User: The target is the UPF0102 protein DF383_12755 from a Deltaproteobacteria bacterium: MRENWHNLCKFKHAMKQDTPCWNQAQGRLGESLAKKFLERQGFNVIAERYRSPFGEIDLVAKRGQVLLFVEVKARHGDHFGDALESVTPLKLRHFRKAVLHFLMENPEYQQDYFWELAAAAVRHHGTKTEIELVKILS

The starting binder is a 68-residue minibinder: QRLRADDGEVLLVNTVRDADGRFFATFPRVVAESEDGRVIRYALRDLGPDPAALPERLRAAYEDARSL

A model of the two together, with the target as the first chain:
């Protein structure tokens, strides 16, 4: 993970910041960092970038009887903390439809599991990572 | 002092070693709360692979995370 980030930072020096390649690389790093965070919290990540007709789910993770669905956003710079603002009613509607599609394709999770939806904003600076996690309450 | 994270700032985080053999500490803080949800900021600090260095590195990481 850290080696991949350092390699991407070297690549960033060769390209202008905010190019599509740079933004795509930052998104992948953010997803990898969120995955590692969840694993350290005892989750087993069972799907990444799950496709549905209503959009992708960035991470699906399981811990005990909790099934967590996560949208991940990478953040740049010093401003942090708008994970809650990244969840609009329209995006949430599409996200919930994608979750229902996942459950339709994976019916073993329809019973005896608590389904939780979350948005995560990930900021990475050197060896430091900050994650703001919004758990969406019903 | 309202909240402790279930697995955040306590010493149990100091024993978490990933597949690469590195130790990580996690420092949770609630930064916003409303009827619609709760925002928790997790400061994640790489303490390196050496268990002998953990006490010093944990102290430094804790002090750094507190400044957030």
């Amino acid at each position: 993970m850290r080696e991949n980030w350092h390699n991407l930072c070297k690549f960033k020096h060769a390209m202008k910041q905010d190019t599509p390649c740079w933004n795509q690389a930052q998104g992948r790093l953010g997803e990898s960092l969120a995955k590692k965070f969840l694993e350290r919290q005892g989750f087993n990540v069972i799907a990444e970038r799950y496709r549905s007709p209503f959009g992708e789910i960035d991470l699906v993770a399981k811990r005990g009887q909790v099934l967590l669905f996560v949208e991940v956003k990478a953040r740049h710079g010093d401003h942090f903390g708008d994970a809650l603002e990244s969840v609009t009613p329209l995006k949430l509607r599409h996200f919930r439809k994608a979750v229902l599609h996942f459950l339709m394709e994976n019916p073993e999770y329809q019973q005896d599991y608590f389904w939780e939806l979350a948005a995560a904003a990930v900021r990475h600076h050197g060896t430091k990572t900050e994650i703001e996690l919004v758990k969406i309450l019903s | 002092q309202r909240l402790r994270a279930d697995d955040g700032e306590v010493l149990l985080v100091n024993t978490v070693r990933d597949a690469d053999g590195r130790f990580f500490a996690t420092f949770p803080r609630v930064v916003a709360e409303s009827e619609d949800g709760r925002v928790i900021r997790y400061a994640l600090r790489d303490l390196g692979p050496d268990p002998a260095a953990l006490p010093e590195r944990l102290r430094a990481a804790y002090e750094d995370a507190r400044s957030l």

Which site are we looking at?

Expert: It includes the target's strand from Lys128 to Ile136, the loop residues Phe80, Thr127 and Leu137, and the helical residues Phe37, Arg40, Gln41 and Leu84. All structures and binding effects here are model predictions, so experiments could disagree. Each binder mutant is compared with the template, the best design so far. That is initially the starting sequence, which has no reliably predicted placement on the target.

User: Does Y42F leave the target bound more firmly than the template does?

Expert: No, less firmly, by prediction. It removes the hydroxyl from Tyr42 in the binder's fourth strand and keeps the ring. Neither version docks convincingly, so no contact accounts for the decline.

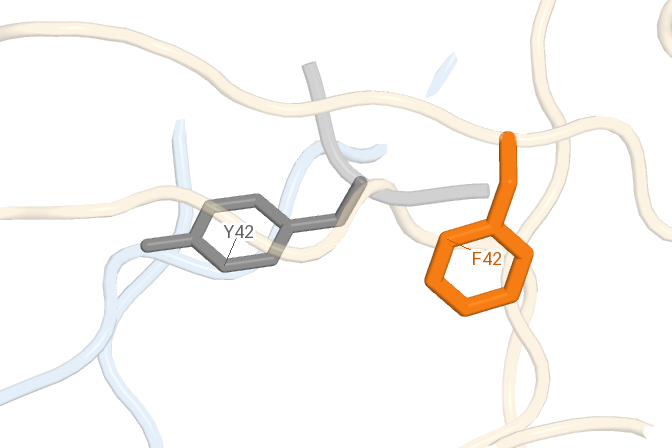
Y42F, with no target residue near enough to draw; close-ups show old side chains in gray, new ones in orange and target residues in blue. Dashes in these pictures mark polar contacts in a single prediction; the description keeps to bonds found in a majority of the models.

User: Should I expect V39F to boost binding?

Expert: No, expect a decline. A bulky aromatic ring replaces a small branched side chain in the same strand. The binder's position remains uncertain, so a clash with the target would only be a guess.

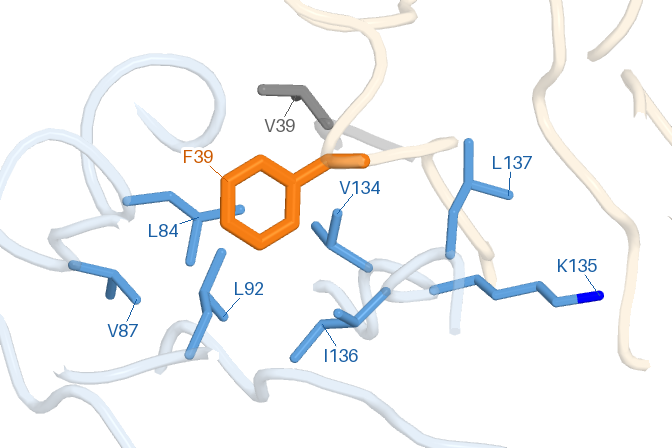
V39F, with target residues including Leu84, Val134 and Ile136.

User: Classify the mutant with D7E and D64T as affinity-enhancing, affinity-reducing or neutral.

Expert: Affinity-reducing, as modelled. The acidic side chain at binder loop position 7 grows longer, and helix position 64 loses its charge. With no dependable complex, the cause is unclear.

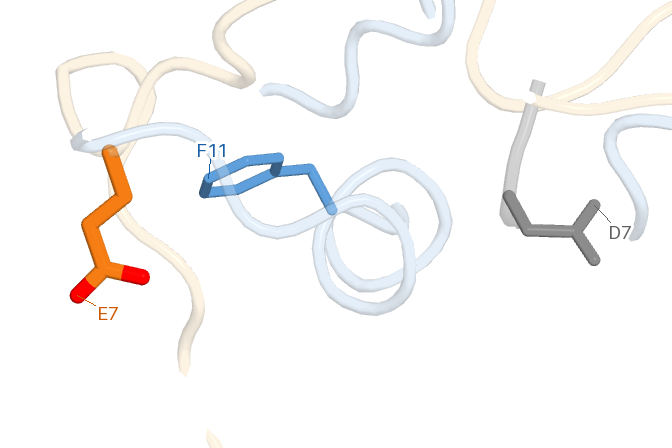
D7E, with the target's Phe11.

User: Do E33P and Y42E together strengthen or weaken the complex?

Expert: They are predicted to weaken it. Proline removes a backbone hydrogen-bond donor from the binder's third strand, and glutamate replaces a ring in the fourth. Either could be costly, but there is no trustworthy interface to inspect.

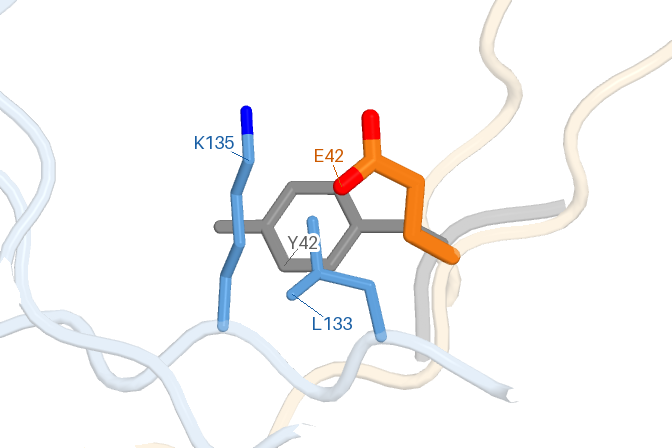
Y42E, with the target's Leu133 and Lys135.

User: Does the binder bind better with Y42D and L68Q?

Expert: No, worse, according to the prediction. Aspartate is short, charged and generally poor in strands, while glutamine makes the binder's last residue polar. The docking stays unresolved, and the two effects cannot be separated.

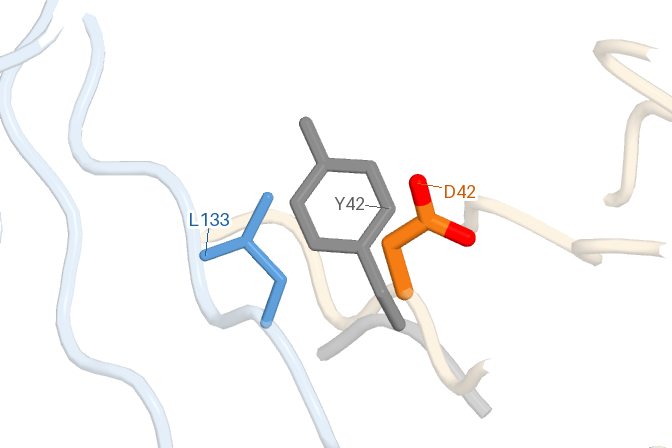
Y42D, with the target's Leu133.

User: Were the binder to carry D36V and R45H, how would it fare?

Expert: Likely worse than the template. These remove a negative charge from the loop before the binder's fourth strand and a long positive side chain from the strand itself. No credible binding arrangement emerges to explain the result.

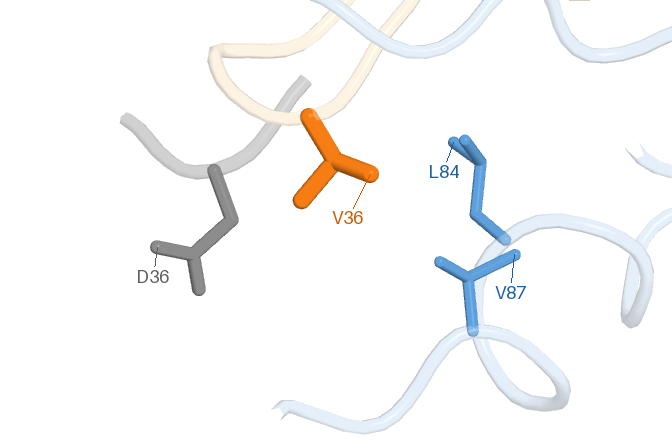
D36V, with the target's Leu84 and Val87.

User: Is the target held more firmly with D7E and V16I?

Expert: No, the computed hold is less firm. Each adds just one carbon, in a binder loop and in its second strand respectively. These conservative changes leave the placement as uncertain as before.

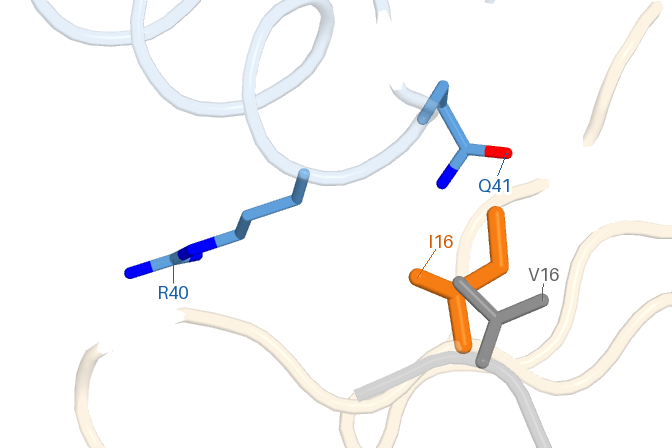
V16I, with the target's Arg40 and Gln41.

User: Should I expect a boost from I40N with Y42L?

Expert: No, a decline is likely. One face of the binder's fourth strand gains a polar amide and loses an aromatic ring. Every replacement of Tyr42 so far comes in a poorer mutant, which hints that tyrosine suits the position, though none gives a reliable complex and only Y42F stands alone.

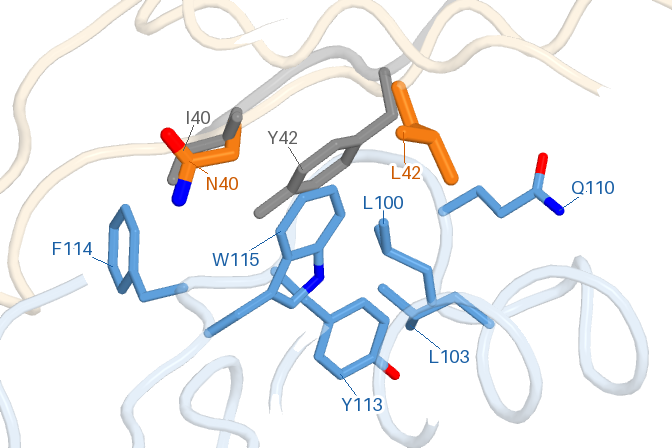
Y42L and I40N, with target residues including Leu100, Tyr113 and Trp115.

User: How would you classify R38L?

Expert: As affinity-reducing, in the prediction. A hydrophobic side chain replaces a positive one early in the binder's fourth strand. There are no dependable contacts to compare, and the starting sequence remains the template.

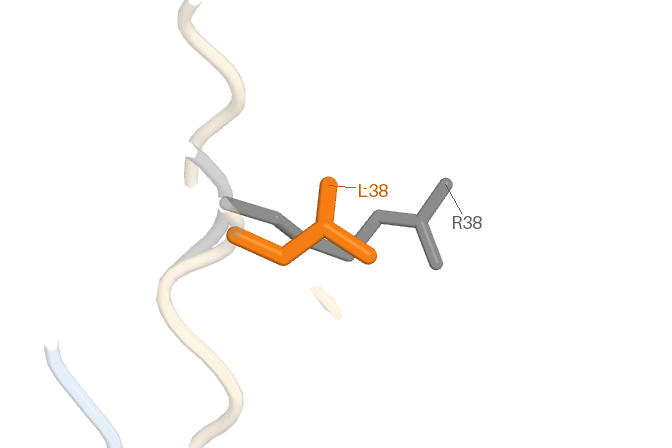
R38L, with no target residue close enough to be shown.

User: Does L44E strengthen or weaken the complex?

Expert: It strengthens the predicted complex greatly, and this mutant becomes the template. With Leu44 in its fourth strand, the binder has no clear placement. Glu44 now lies against the target's Arg40 and Thr129, forming a salt bridge with the arginine and a backbone hydrogen bond with the threonine.

Leucine could make that backbone bond too, but cannot pair with a positive charge. The salt bridge therefore plausibly fixes the register in which the binder's strand lines up with the target's.

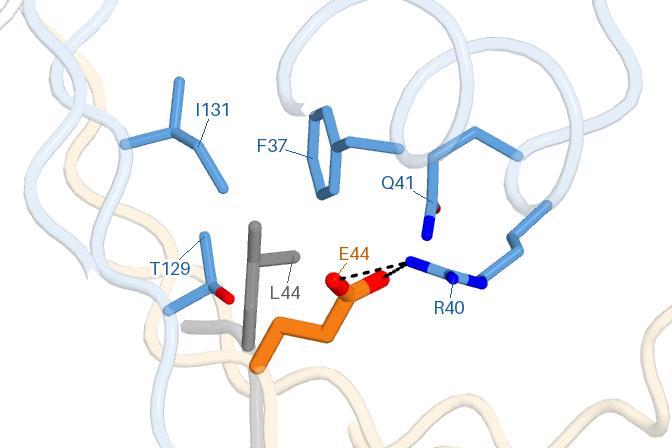
L44E, with target residues including Phe37, Arg40 and Thr129.

User: Does that template bind better with G37L and R45Y?

Expert: Yes, predicted binding is better, and both are carried forward. At the start of the binder's fourth strand, Gly37 only grazes the target's Leu8, Lys135 and Leu137, whereas Leu37 packs against Ile136. Farther along, Tyr45 rests on the target's Lys128 as Arg45 did, but gives up a salt bridge with Glu130. The binder's Arg38 also comes near the like-charged Lys135 of the target.

Added hydrophobic packing may outweigh those costs, and tyrosine may be an easier neighbour for lysine than arginine is. Neither mutation is tested alone, so they share the credit.

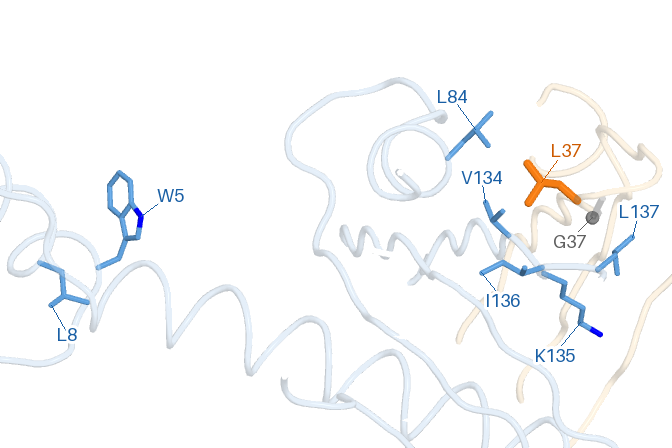
G37L, with target residues including Leu8, Lys135, Ile136 and Leu137.

User: How would a mutant with R38Q and L54F fare?

Expert: Likely on par with the template, which stays. In the binder's fourth strand, Gln38 keeps the backbone hydrogen bond to the target's Lys135. It removes the like-charge pairing with that lysine but loses arginine's packing on Leu137, and these may cancel. Binder helix position 54 makes no lasting target contact as either residue.

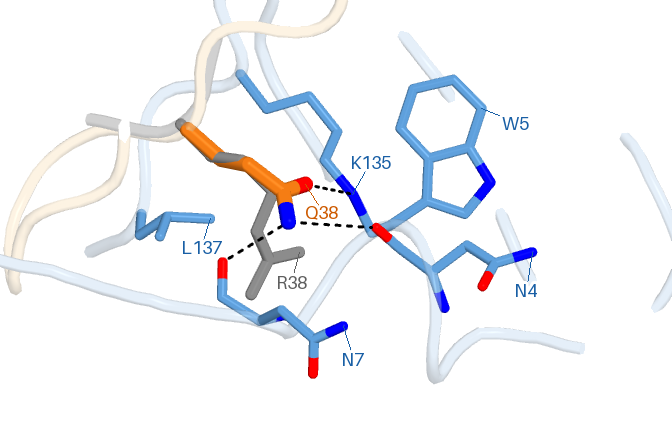
R38Q, with target residues including Lys135 and Leu137.

User: Do V16S and R38K leave the target bound more firmly?

Expert: No, about as firmly in the model, so neither is kept. The binder's Val16 packs against the target's Arg40, which the smaller serine only brushes. Lys38 keeps both the backbone bond to the target's Lys135 and the contact with Leu137, and its charge is no longer close to Lys135. Position 38 seems tolerant of long polar side chains, perhaps because its hydrogen bond uses the backbone.

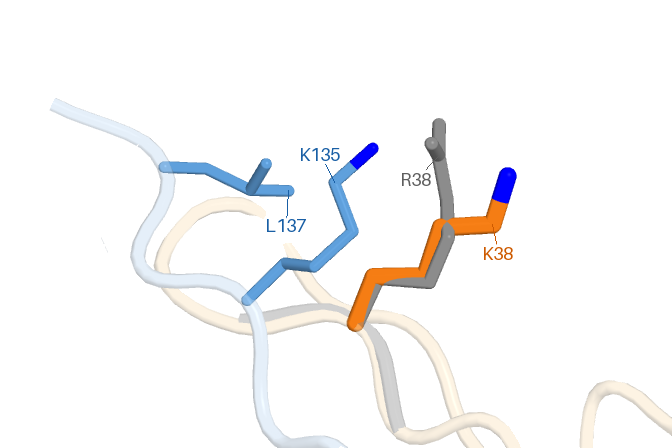
R38K, with the target's Lys135 and Leu137.

User: Should I expect V39L and A43D to boost binding?

Expert: No, expect little change, and the template stays. Both lie in the binder's fourth strand. Val39 sits against the target's Glu132 and Val134, while leucine only skims those and Leu133. Ala43 just reaches the target's Thr129, whereas Asp43 packs and forms a salt bridge with Lys128, at the price of lying near the negative Glu130.

The binder's Arg41 also trades the target's Glu132 for a salt bridge with Glu130, approaching the positive Lys128. Binder Leu37 gains contact with target Val134, and binder Arg38 is no longer near target Lys135. The gains and losses appear to balance.

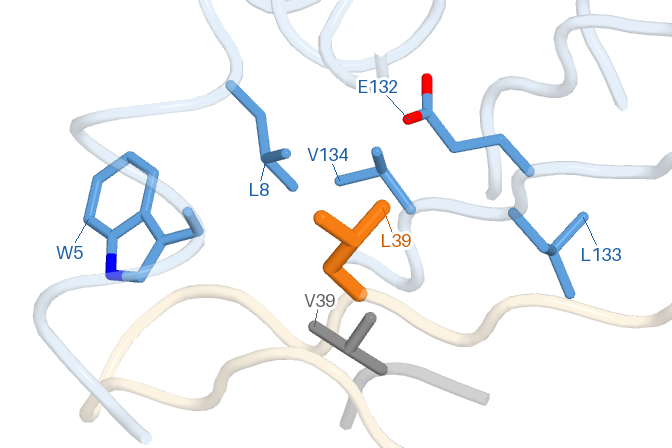
V39L, with target residues including Glu132, Leu133 and Val134.

User: Is the mutant with D18E and D64M affinity-enhancing, affinity-reducing or neutral?

Expert: Strongly affinity-reducing, by prediction. Asp18, in the binder's second strand, lies against the target's Arg40, and Asp64, in its helix, forms a salt bridge with the target's Lys128. Neither replacement keeps a stable target contact. The binder's Asn14 also loses its hydrogen bond to the target's Gln41, and Val16 its packing on Arg40, although Arg38 is relieved of its proximity to Lys135.

Methionine cannot replace the charge pair, and the longer glutamate may fit poorly. Support seems to fail on both sides of the paired strand, but the mutations' shares are unknown.

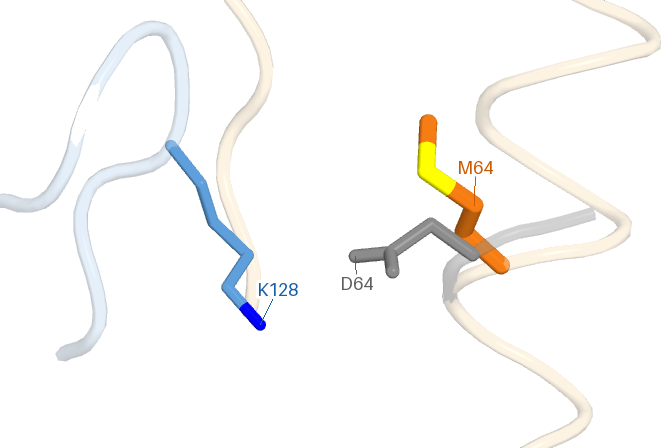
D64M, with the target's Lys128.

User: Do F24L and I40N strengthen or weaken the complex?

Expert: They weaken it, as computed. Leu24, in the binder's third strand, still touches the target's Arg40, and Asn40, in the fourth, keeps the backbone bond to the target's Leu133. The losses are elsewhere: the binder's Asn14 no longer bonds to Gln41, its Tyr42 leaves Leu133, and its Glu44 stops packing on Arg40. Smaller or more polar side chains may support these neighbours less well. I40N appears in a poorer mutant for the second time, but never alone.

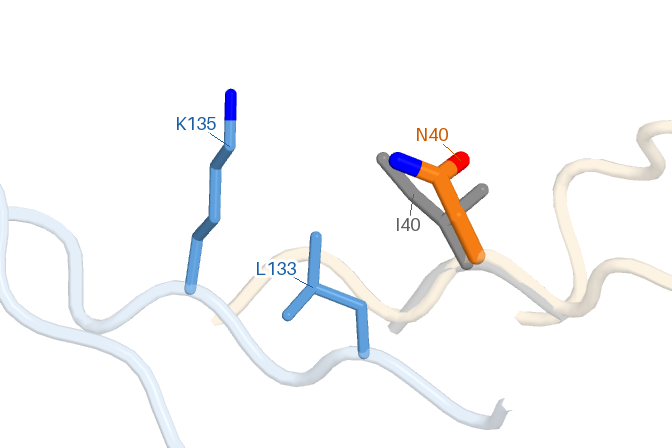
I40N, with the target's Leu133 and Lys135.

User: Does the binder bind better with F24D?

Expert: No, predicted binding is far worse. Asp24 touches the target's Arg40, as Phe24 does, but forms no salt bridge despite the opposite charge. The binder's Leu37 even gains contact with the target's Val134, so the contacts do not explain the drop. The large ring may support the binder's sheet or offer the arginine a broad surface, which would also fit the decline with F24L and I40N.

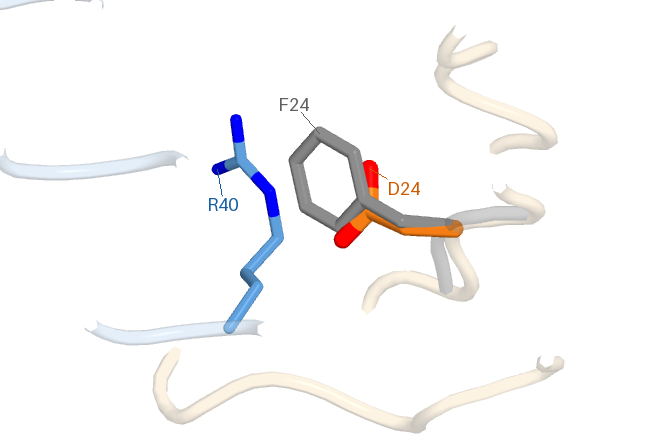
F24D, with the target's Arg40.

User: Which design is best overall?

Expert: The template carrying L44E, G37L and R45Y. It is predicted to bind far better than the start, with a confidently modelled interface: QRLRADDGEVLLVNTVRDADGRFFATFPRVVAESEDLRVIRYAEYDLGPDPAALPERLRAAYEDARSL

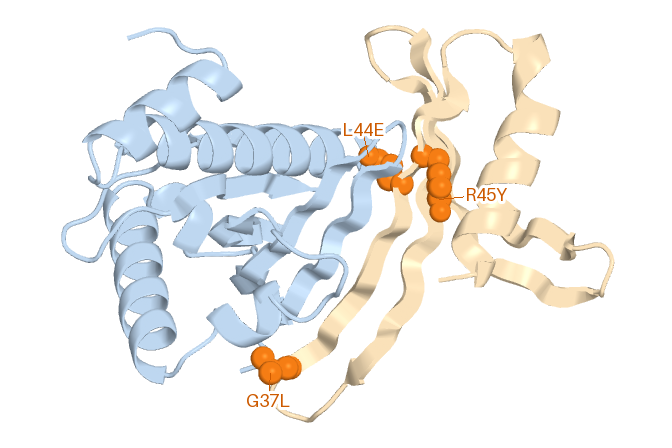
The whole final complex, with the target in pale blue, the binder in pale orange and side chains that differ from the start as orange spheres.

User: What does this target want from a binder?

Expert: The predictions favor a strand that pairs with the target's own. Binder residues 36, 38, 40, 42, 44 and 46 make backbone hydrogen bonds to the target's Leu137, Lys135, Leu133, Ile131, Thr129 and Thr127, respectively.

The clearest side-chain preference is glutamate at binder position 44, facing the target's Arg40. The binder's Phe24, Asp18 and Val16 also surround that arginine, with the large ring at 24 best supported by the mutants. Nearby, binder Asn14 bonds to target Gln41, and binder Thr26 rests on target Phe37.

Along the strand, the modelled interface uses hydrophobic or aromatic binder residues: Leu37 on the target's Ile136, Val39 on Val134, Tyr42 on Phe37, Ile131 and Leu133, and Tyr45 on Lys128. The binder's Arg41 pairs with the target's Glu132 and packs on Phe80, while its Asp64 pairs with Lys128. Position 38 appears to accept arginine, lysine or glutamine.

The predictions argue against aspartate at 24 and, less certainly, against replacing Tyr42, making position 40 polar, or changing Asp18 and Asp64 together. They also favor checking a new charge's neighbours, since a salt bridge beside a like charge may bring no net gain.